# Reading a Nanobody Interface, One Mutant at a Time

Target, a nonstructural protein (possibly one domain of it) from an unclassified member of the Microviridae: MPDYRNKRMKVIVCIKDTAARVYGVPFVVQAAAQAVRSLRDEVNSKDSTSDVCKHPSDFELYELATFDEDSGNIAPFELPQLLCRAKDLKESD

Binder, the starting nanobody: QVQLVESGGGLVQPGGSLRLSCAASRSLEDFNYMGWYRQAPGKERESVASHKVLFGTKYADSVKGRFTISRDNAKNTVYLQMNSLKPEDTAVYYCTTKDVYGDEPSWGQGTQVTVSS

Structure prediction before any mutation:
């Protein structure tokens, strides 16, 4: 099967706490969709210990840069690119 | 569909150590979630250790400080290092993963861990 992602080109993402007006720790992921799905699963978790689950209105997911594993090149976007808002991932009852 | 094969279980004395392996049929980088669950006879399956993309590693309180989840991407293998084993750790241990596109997790067949004299 074709690979749905470029295995050598990764993306750098982070969650922004909009209430604190601060970007969180960046993570390297295979593709932006991976981060979006992980945030969706966490927001809808029955475990209420995480802040994104408790306060989804306060958190946004951003793509910051690409990372080329072959060259080591990090190519930031001019501005962080909004991927989604956690509140918009919340599933109805 | 991903196949998961657990190995490394066995009989060990209390205080001993085991390292479980979970070989996946494709790249571990495809998964949002990798984890270990266990089930003792007559009990419900419980989470032991997990790693979630973006949110990191979590352990059940009963195993914190004794168990460590890790991975080797080159071998497509997830590990569970189990130290200071106790009789209450006796169970079948299952590896589980979930990819970006799948709605349901995939499970291995399990490996038996028995801690007794």
């Amino acid at each position: 099967m074709p690979d749905y992602r470029n295995k050598r080109m990764k993306v750098i993402v982070c969650i922004k706490d909009t209430a604190a007006r601060v970007y969180g720790v960046p993570f390297v992921v295979q593709a932006a969709a991976q981060a979006v799905r992980s945030l969706r699963d966490e927001v809808n978790s029955k475990d209420s210990t995480s802040d994104v689950c408790k306060h989804p209105s306060d958190f946004e997911l951003y793509e910051l840069a690409t990372f080329d594993e072959d060259s080591g090149n990090i190519a930031p976007f001019e501005l962080p690119q909004l991927l989604c808002r956690a509140k918009d991932l919340k599933e109805s009852d | 569909q991903v196949q998961l094969v657990e190995s490394g279980g066995g009989l060990v004395q209390p205080g001993g150590s085991l390292r479980l392996s979970c070989a996946a049929s494709r790249s571990l980088e495809d998964f949002n979630y990798m984890g270990w669950y266990r089930q003792a006879p007559g009990k419900e399956r419980e989470s032991v250790a997990s790693h979630k993309v973006l949110f990191g590693t979590k352990y059940a309180d009963s195993v914190k400080g004794r168990f460590t989840i890790s991975r080797d991407n080159a071998k497509n293998t997830v590990y569970l290092q189990m130290n200071s084993l106790k009789p209450e750790d006796t169970a079948v241990y299952y590896c589980t993963t979930k990819d970006v596109y799948g709605d349901e997790p995939s499970w291995g067949q399990g490996t038996q861990v028995t801690v007794s004299s």

Residues are numbered sequentially along each chain. The structures and the verdicts on binding are all computed by a prediction model; none has been measured in a laboratory.

## The site

The target offers a helix running from A33 to E42, with polar Q34 and charged R37, D41 and E42. Beside it lies a greasy patch built from I15, F27, A35, L39, V52 and L61. K10 adds a positive charge at the edge.

In the starting model, the binder's CDR1 places E29 in a salt bridge with K10 and N32 in hydrogen bonds with Q34. In CDR2, K52 pairs with E42, while V53, L54 and F55 cover nonpolar surface. In CDR3, V100 packs against A33 and Q34, K98 pairs with D41, and D103 pairs with R37. This design is the first reference.

## The CDR2 tip

Problem: Mutant 1 carries F55→T. In the reference, F55 packs on the target's I15, L39, E42 and V52. Can a small polar side chain serve here?

Solution: The predicted effect is strongly negative, and the reference stays. The model finds no reliable placement for T55, probably because a short, polar side chain covers little nonpolar surface.

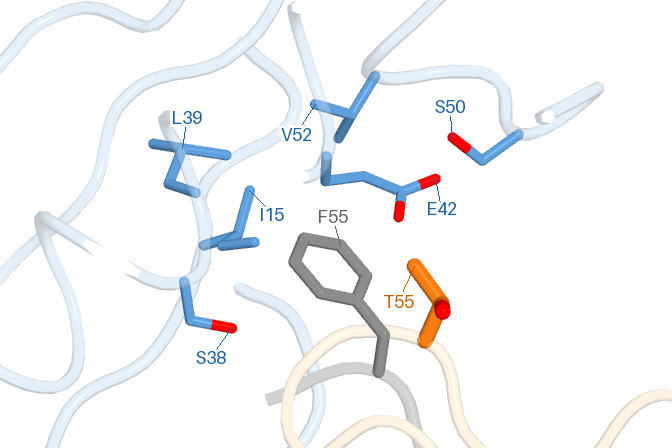
F55→T, with the old side chain in gray, the new one in orange and target residues I15, L39, E42 and V52 among those in blue. The close-ups each come from a single predicted structure, whose polar contacts are dashed; a bond that most other predictions lack is treated as absent in the text.

Problem: Mutant 2 carries L54→I. The binder's L54 packs on I15, F27, A35 and L61. Does the shape of an equally greasy side chain matter?

Solution: The calculation sees practically no difference, so the reference stays. I54 still packs on I15, F27 and A35, with S38 in place of L61. The likely reason is that size and polarity hardly change.

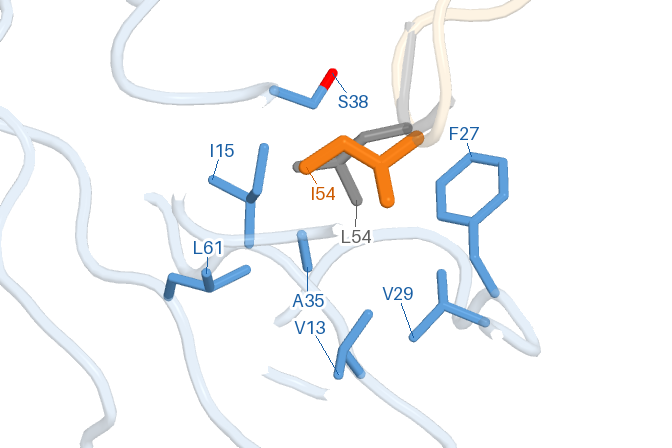
L54→I beside target residues I15, F27, A35, S38 and L61.

Problem: Mutant 3 carries F55→K, again replacing the ring that rests on I15, L39, E42 and V52. E42 is acidic and the other three are nonpolar. Which neighbor decides?

Solution: The mutation is computed to be highly unfavorable, and the reference is kept. No trustworthy pose emerges for K55. A charge facing mostly nonpolar neighbors is the probable problem, even with E42 close by.

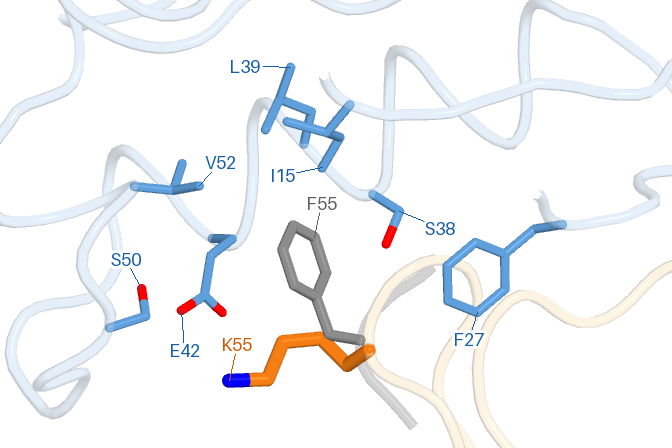
F55→K beside target residues I15, L39, E42 and V52.

Problem: Mutant 4 carries L54→Y, which puts a larger aromatic side chain where L54 packs on I15, F27, A35 and L61. Is there room for it?

Solution: The modelled interaction gets weaker, and the reference stays. Y54 packs on V13, C14, I15 and F27 and its side chain hydrogen-bonds to the backbone of I15, but contact with A35 and L61 is gone. Nearby, N32 loses its side-chain hydrogen bond to Q34. Perhaps the extra bulk disturbs its surroundings.

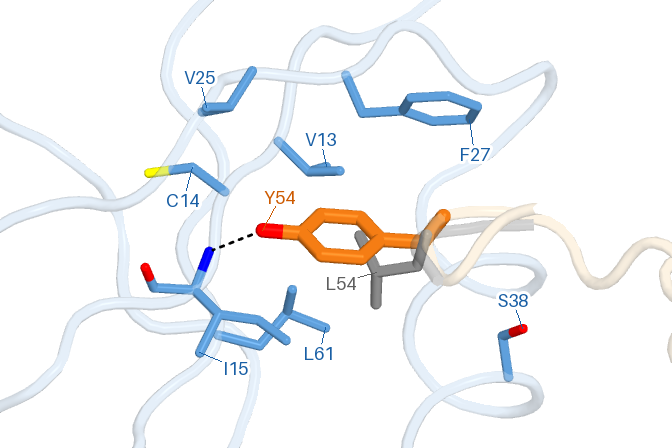
L54→Y beside target residues V13, C14, I15, F27 and L61.

## From the CDR1 edge back to CDR2

Problem: Mutant 5 carries E29→D. E29 forms a salt bridge with the target's K10, hydrogen-bonds to Q30, and bonds to Q34 through its own backbone. Is a shorter acid enough?

Solution: The prediction comes out level, and the reference is unchanged. D29 keeps the salt bridge and the backbone bond to Q34 but loses the bond to Q30. Retaining the negative charge opposite K10 is the likely reason so little changes.

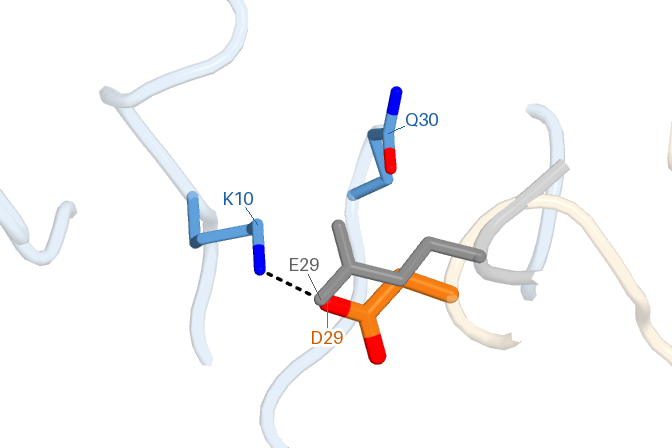
E29→D beside target residues K10 and Q30.

Problem: Mutant 6 carries F55→L. The ring on I15, L39, E42 and V52 gives way to a smaller side chain that is still nonpolar. Does aromaticity matter?

Solution: Neither version is clearly favored by the calculation, so the reference stays. L55 packs only on E42, and V53 loses Q34, while D30 gains a hydrogen bond to Q30. Staying nonpolar may be what makes leucine tolerable.

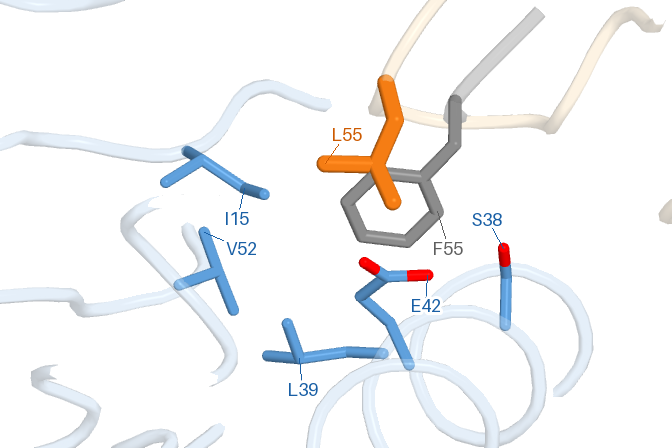
F55→L beside target residues I15, L39, E42 and V52.

## CDR3 and the outer part of CDR2

Problem: Mutant 7 combines K58→S and V100→T. K58 only grazes the target's E42 and D47. V100 packs on A33 and Q34, and its backbone hydrogen-bonds to R37. What does the pair do?

Solution: The mutant comes out ahead in the prediction and becomes the reference. S58 has no steady contact. T100 adds a hydrogen bond to Q34 and keeps the backbone bond to R37, though N32 loses its bonds to Q34. A polar side chain plausibly suits polar Q34, but the pair cannot show which mutation deserves the credit.

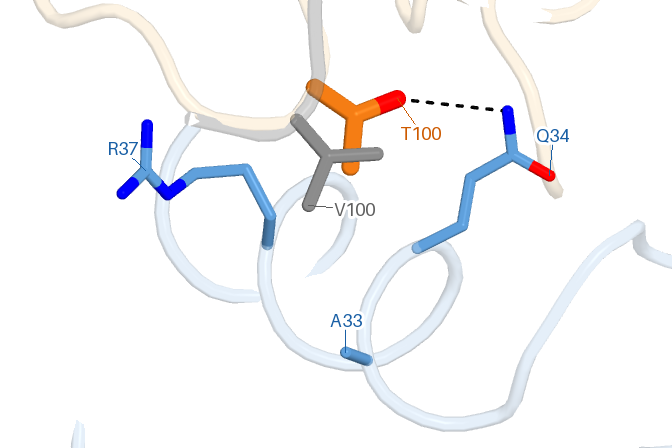
V100→T beside target residues A33, Q34 and R37.

## CDR2 and CDR1 across the helix

Problem: Mutant 8 carries K52→N. K52 forms a salt bridge with the target's E42. Can a neutral polar residue stand in?

Solution: The modelled interaction gets much weaker, and the reference stays. N52 has no dependable pose. Losing the positive charge that faces E42 is the simplest explanation.

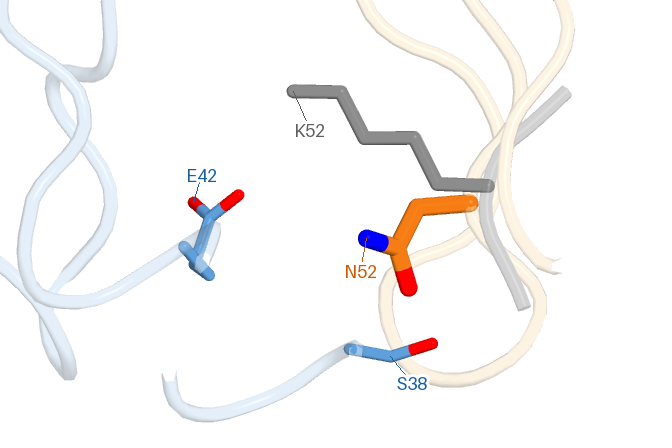
K52→N beside target residues S38 and E42.

Problem: Mutant 9 carries F55→Y, adding one hydroxyl group to the ring that packs on I15, L39, E42 and V52. Is so small a change noticed?

Solution: It is strongly disfavored by the calculation, and the reference is kept. Y55 touches the same four residues, while T100 loses its hydrogen bond to Q34. The contacts explain little of so large a drop; a polar group in a largely nonpolar spot may contribute.

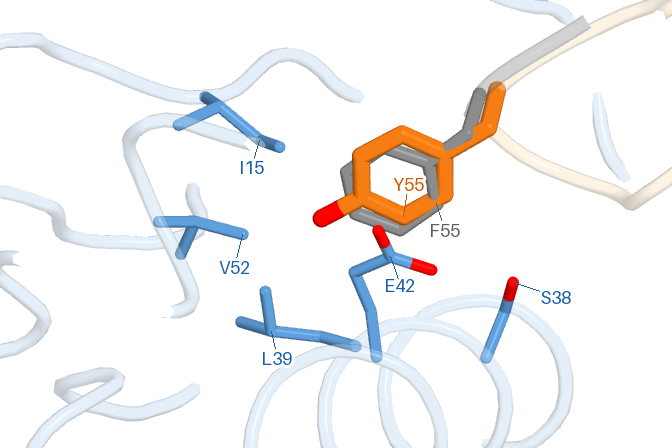
F55→Y beside target residues I15, L39, E42 and V52.

Problem: Mutant 10 carries D30→E. D30 makes only light contact with the target's Q30. Does a longer acid change anything?

Solution: The predicted effect is close to nil, so the reference stays. E30 lightly touches Q30 and Q34. T100 gains packing on A33 but loses its bond to Q34, and L54 no longer packs on I15 or L61. The unchanged negative charge may account for the similar result.

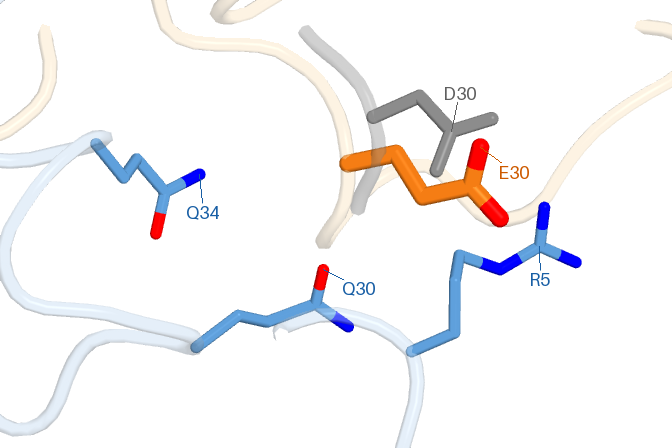
D30→E beside target residues R5, Q30 and Q34.

## CDR3 over Q34 and R37

Problem: Mutant 11 carries G102→A. The backbone of G102 hydrogen-bonds to the target's R37. What does one added methyl group do?

Solution: The mutation is computed to be favorable, and the mutant becomes the reference. A102 keeps the same backbone bond, so the contacts do not explain the gain. Alanine is less flexible than glycine, which might steady the loop.

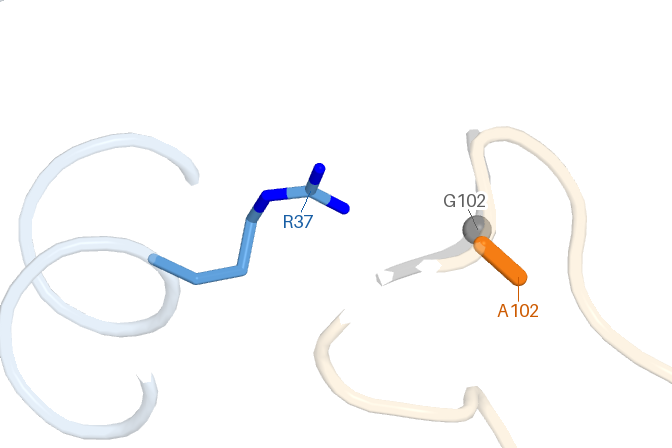
G102→A beside target residue R37.

Problem: Mutant 12 combines S58→K and T100→V, restoring the starting residues at both positions. S58 has no steady contact. T100 hydrogen-bonds to Q34, packs on Q34 and R37, and bonds to R37 through its backbone. Does the reversal matter now that A102 is present?

Solution: The mutant comes out behind in the prediction, and the reference stays. K58 still finds no steady partner. V100 packs on A33 and Q34 and keeps the backbone bond, but the side-chain bond to Q34 disappears, as does N32's bond to D41. Lost polar pairing is a likely cause, though the two mutations again cannot be separated.

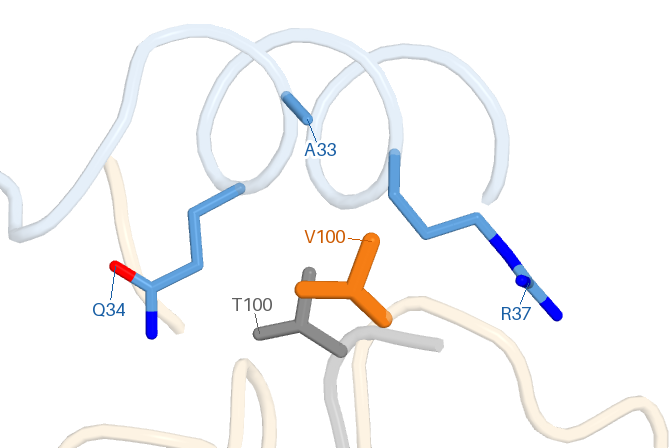
T100→V beside target residues A33, Q34 and R37.

Problem: Mutant 13 carries T100→S alone. It keeps a hydroxyl but trims a methyl group from the residue that bonds to Q34 and packs on Q34 and R37. Is smaller better or worse?

Solution: The modelled interaction gets stronger, and this mutant becomes the reference. S100 keeps only the hydrogen bond to Q34. Its neighbor Y101 now packs on Q34, bonds to Q34's backbone through its side chain, and bonds to R37 through its own backbone. The smaller residue possibly leaves more room for Y101.

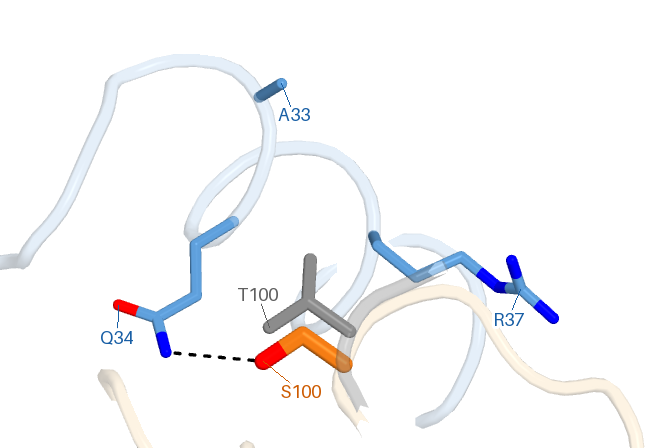
T100→S beside target residues A33, Q34 and R37.

## The CDR2 tip in the new setting

Problem: Mutant 14 carries F55→L, the mutation of mutant 6, now in the updated reference. F55 still packs on I15, L39, E42 and V52. Does the changed background alter the answer?

Solution: This time the predicted effect is negative, and the reference stays. L55 again packs only on E42, and V53 loses Q34, although L54 gains A35 and D30 bonds to Q30. The smaller side chain probably covers less surface, but the earlier neutral result leaves the size of that penalty uncertain.

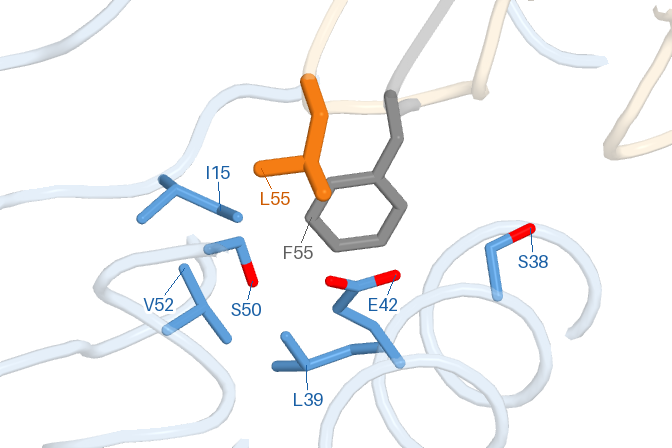
F55→L beside target residues I15, L39, E42 and V52.

Problem: Mutant 15 carries L54→R. In this reference, L54 packs on I15, L39 and L61. Can a long, charged side chain take its place?

Solution: The calculation strongly disfavors it, and the reference is kept. The model gives R54 no pose worth trusting. Placing a positive charge against nonpolar residues is the likely fault.

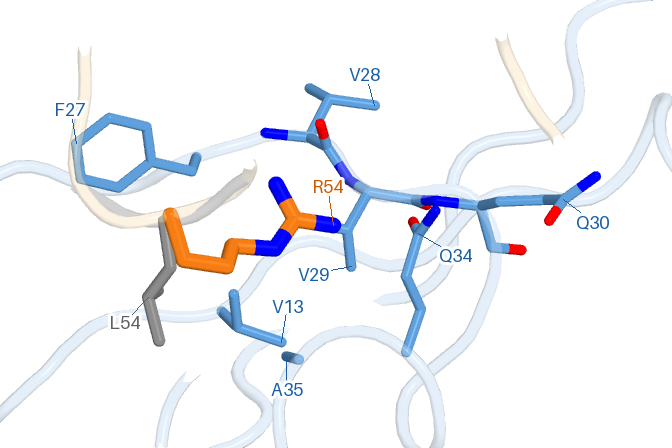
L54→R, laid onto the earlier design's pose, beside target residues V13, F27, V29, Q34 and A35.

Problem: Mutant 16 carries L54→F, exchanging the side chain on I15, L39 and L61 for a purely nonpolar ring. Does more greasy surface help?

Solution: The mutant falls far behind in the prediction, so the reference stays. F54 packs on V13, F27, V29, A35 and S38, yet V53 loses Q34, and Y101 loses A33 and its side-chain bond to Q34's backbone. The ring's bulk may cost more around it than it gains.

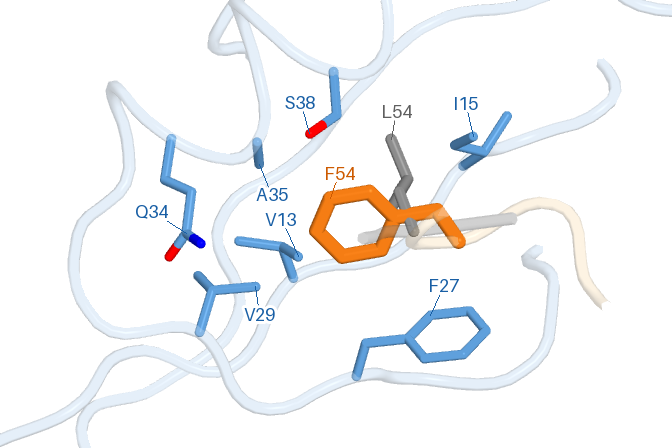
L54→F beside target residues V13, F27, V29, A35 and S38.

## CDR3 and CDR1 near the start of the helix

Problem: Mutant 17 carries Y101→L. Y101 packs on A33 and Q34, its side chain bonds to Q34's backbone, and its own backbone bonds to R37. Can a nonpolar residue without a ring or hydroxyl replace it?

Solution: The mutation is computed to be severely unfavorable, and the reference stays. L101 packs on Y4 and R5 instead, away from the previous contacts, and N32 loses D41. Leucine cannot make the tyrosine's side-chain hydrogen bond, which is one probable reason.

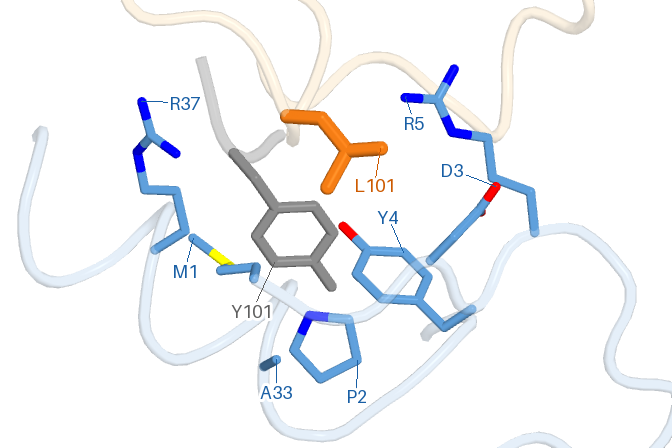
Y101→L beside target residues Y4, R5, A33 and R37.

Problem: Mutant 18 carries D30→V. D30 only brushes the target's Q30. Can a nonpolar residue sit there?

Solution: The predicted effect is strongly negative, and the reference is retained. V30 lightly touches Q34. N32 loses its bond to D41, and Y101 its bond to Q34's backbone. Loss of the acidic charge may matter, though so light a contact hardly explains so large an effect.

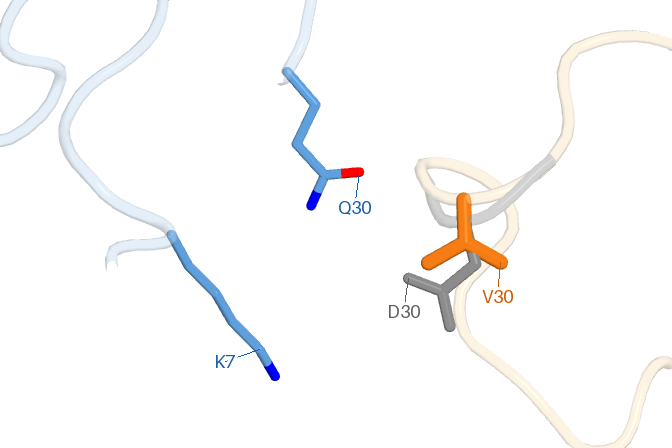
D30→V beside target residues K7 and Q30.

Problem: Mutant 19 carries D30→L, a larger nonpolar side chain at the same lightly touching position. Does extra reach change the picture?

Solution: The modelled interaction again gets much weaker, and the reference stays. L30 lightly touches Q30 and Q34, while Y101 loses its contacts with Q34 and its backbone bond to R37. As with valine, the missing negative charge is a possible cause, but the direct contacts do not settle it.

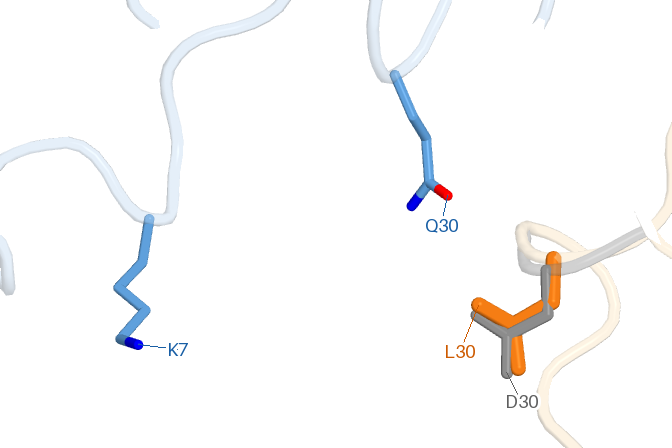
D30→L beside target residues K7 and Q30.

## The final interface

The overall best is mutant 13, which differs from the start by K58→S, V100→S and G102→A. It is predicted to bind far more favorably than the starting design.

Final binder: QVQLVESGGGLVQPGGSLRLSCAASRSLEDFNYMGWYRQAPGKERESVASHKVLFGTSYADSVKGRFTISRDNAKNTVYLQMNSLKPEDTAVYYCTTKDSYADEPSWGQGTQVTVSS

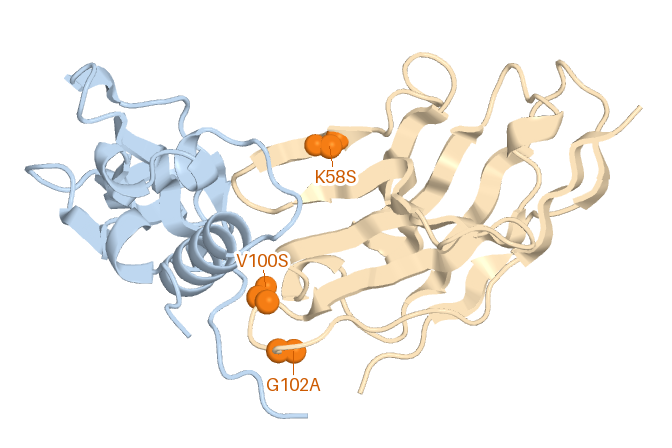
The whole final complex, with the target in pale blue, the binder in pale orange and the side chains that differ from the start as orange spheres.

## What this target wants from a binder

The predictions favor a compact, nonpolar CDR2 tip. Position 54 suits leucine or isoleucine; tyrosine, phenylalanine and arginine all fare worse. Position 55 suits phenylalanine. Leucine is neutral in one background and worse in another, while threonine, lysine and even tyrosine cost a great deal.

Charge matters around that tip. K52 faces E42, and neutral asparagine is a poor substitute. An acid at position 29 faces K10, and either length serves. Position 30 also favors an acid over valine or leucine, for reasons the contacts leave unclear.

In CDR3, the predictions favor a small hydroxyl-bearing residue at position 100, near Q34. Serine beats threonine in a direct comparison; the case against valine is less certain because position 58 changed alongside it. For the same reason, the value of S58 itself remains open. Y101 is best kept for its contacts with A33, Q34 and R37, and alanine is favored over glycine at position 102. N32, V53, K98 and D103 also touch the target in the final model, but no mutation tests them.

The things to avoid are polar or charged groups at the greasy tip, oversized rings at position 54, and the loss of charges that face an opposite charge on the target.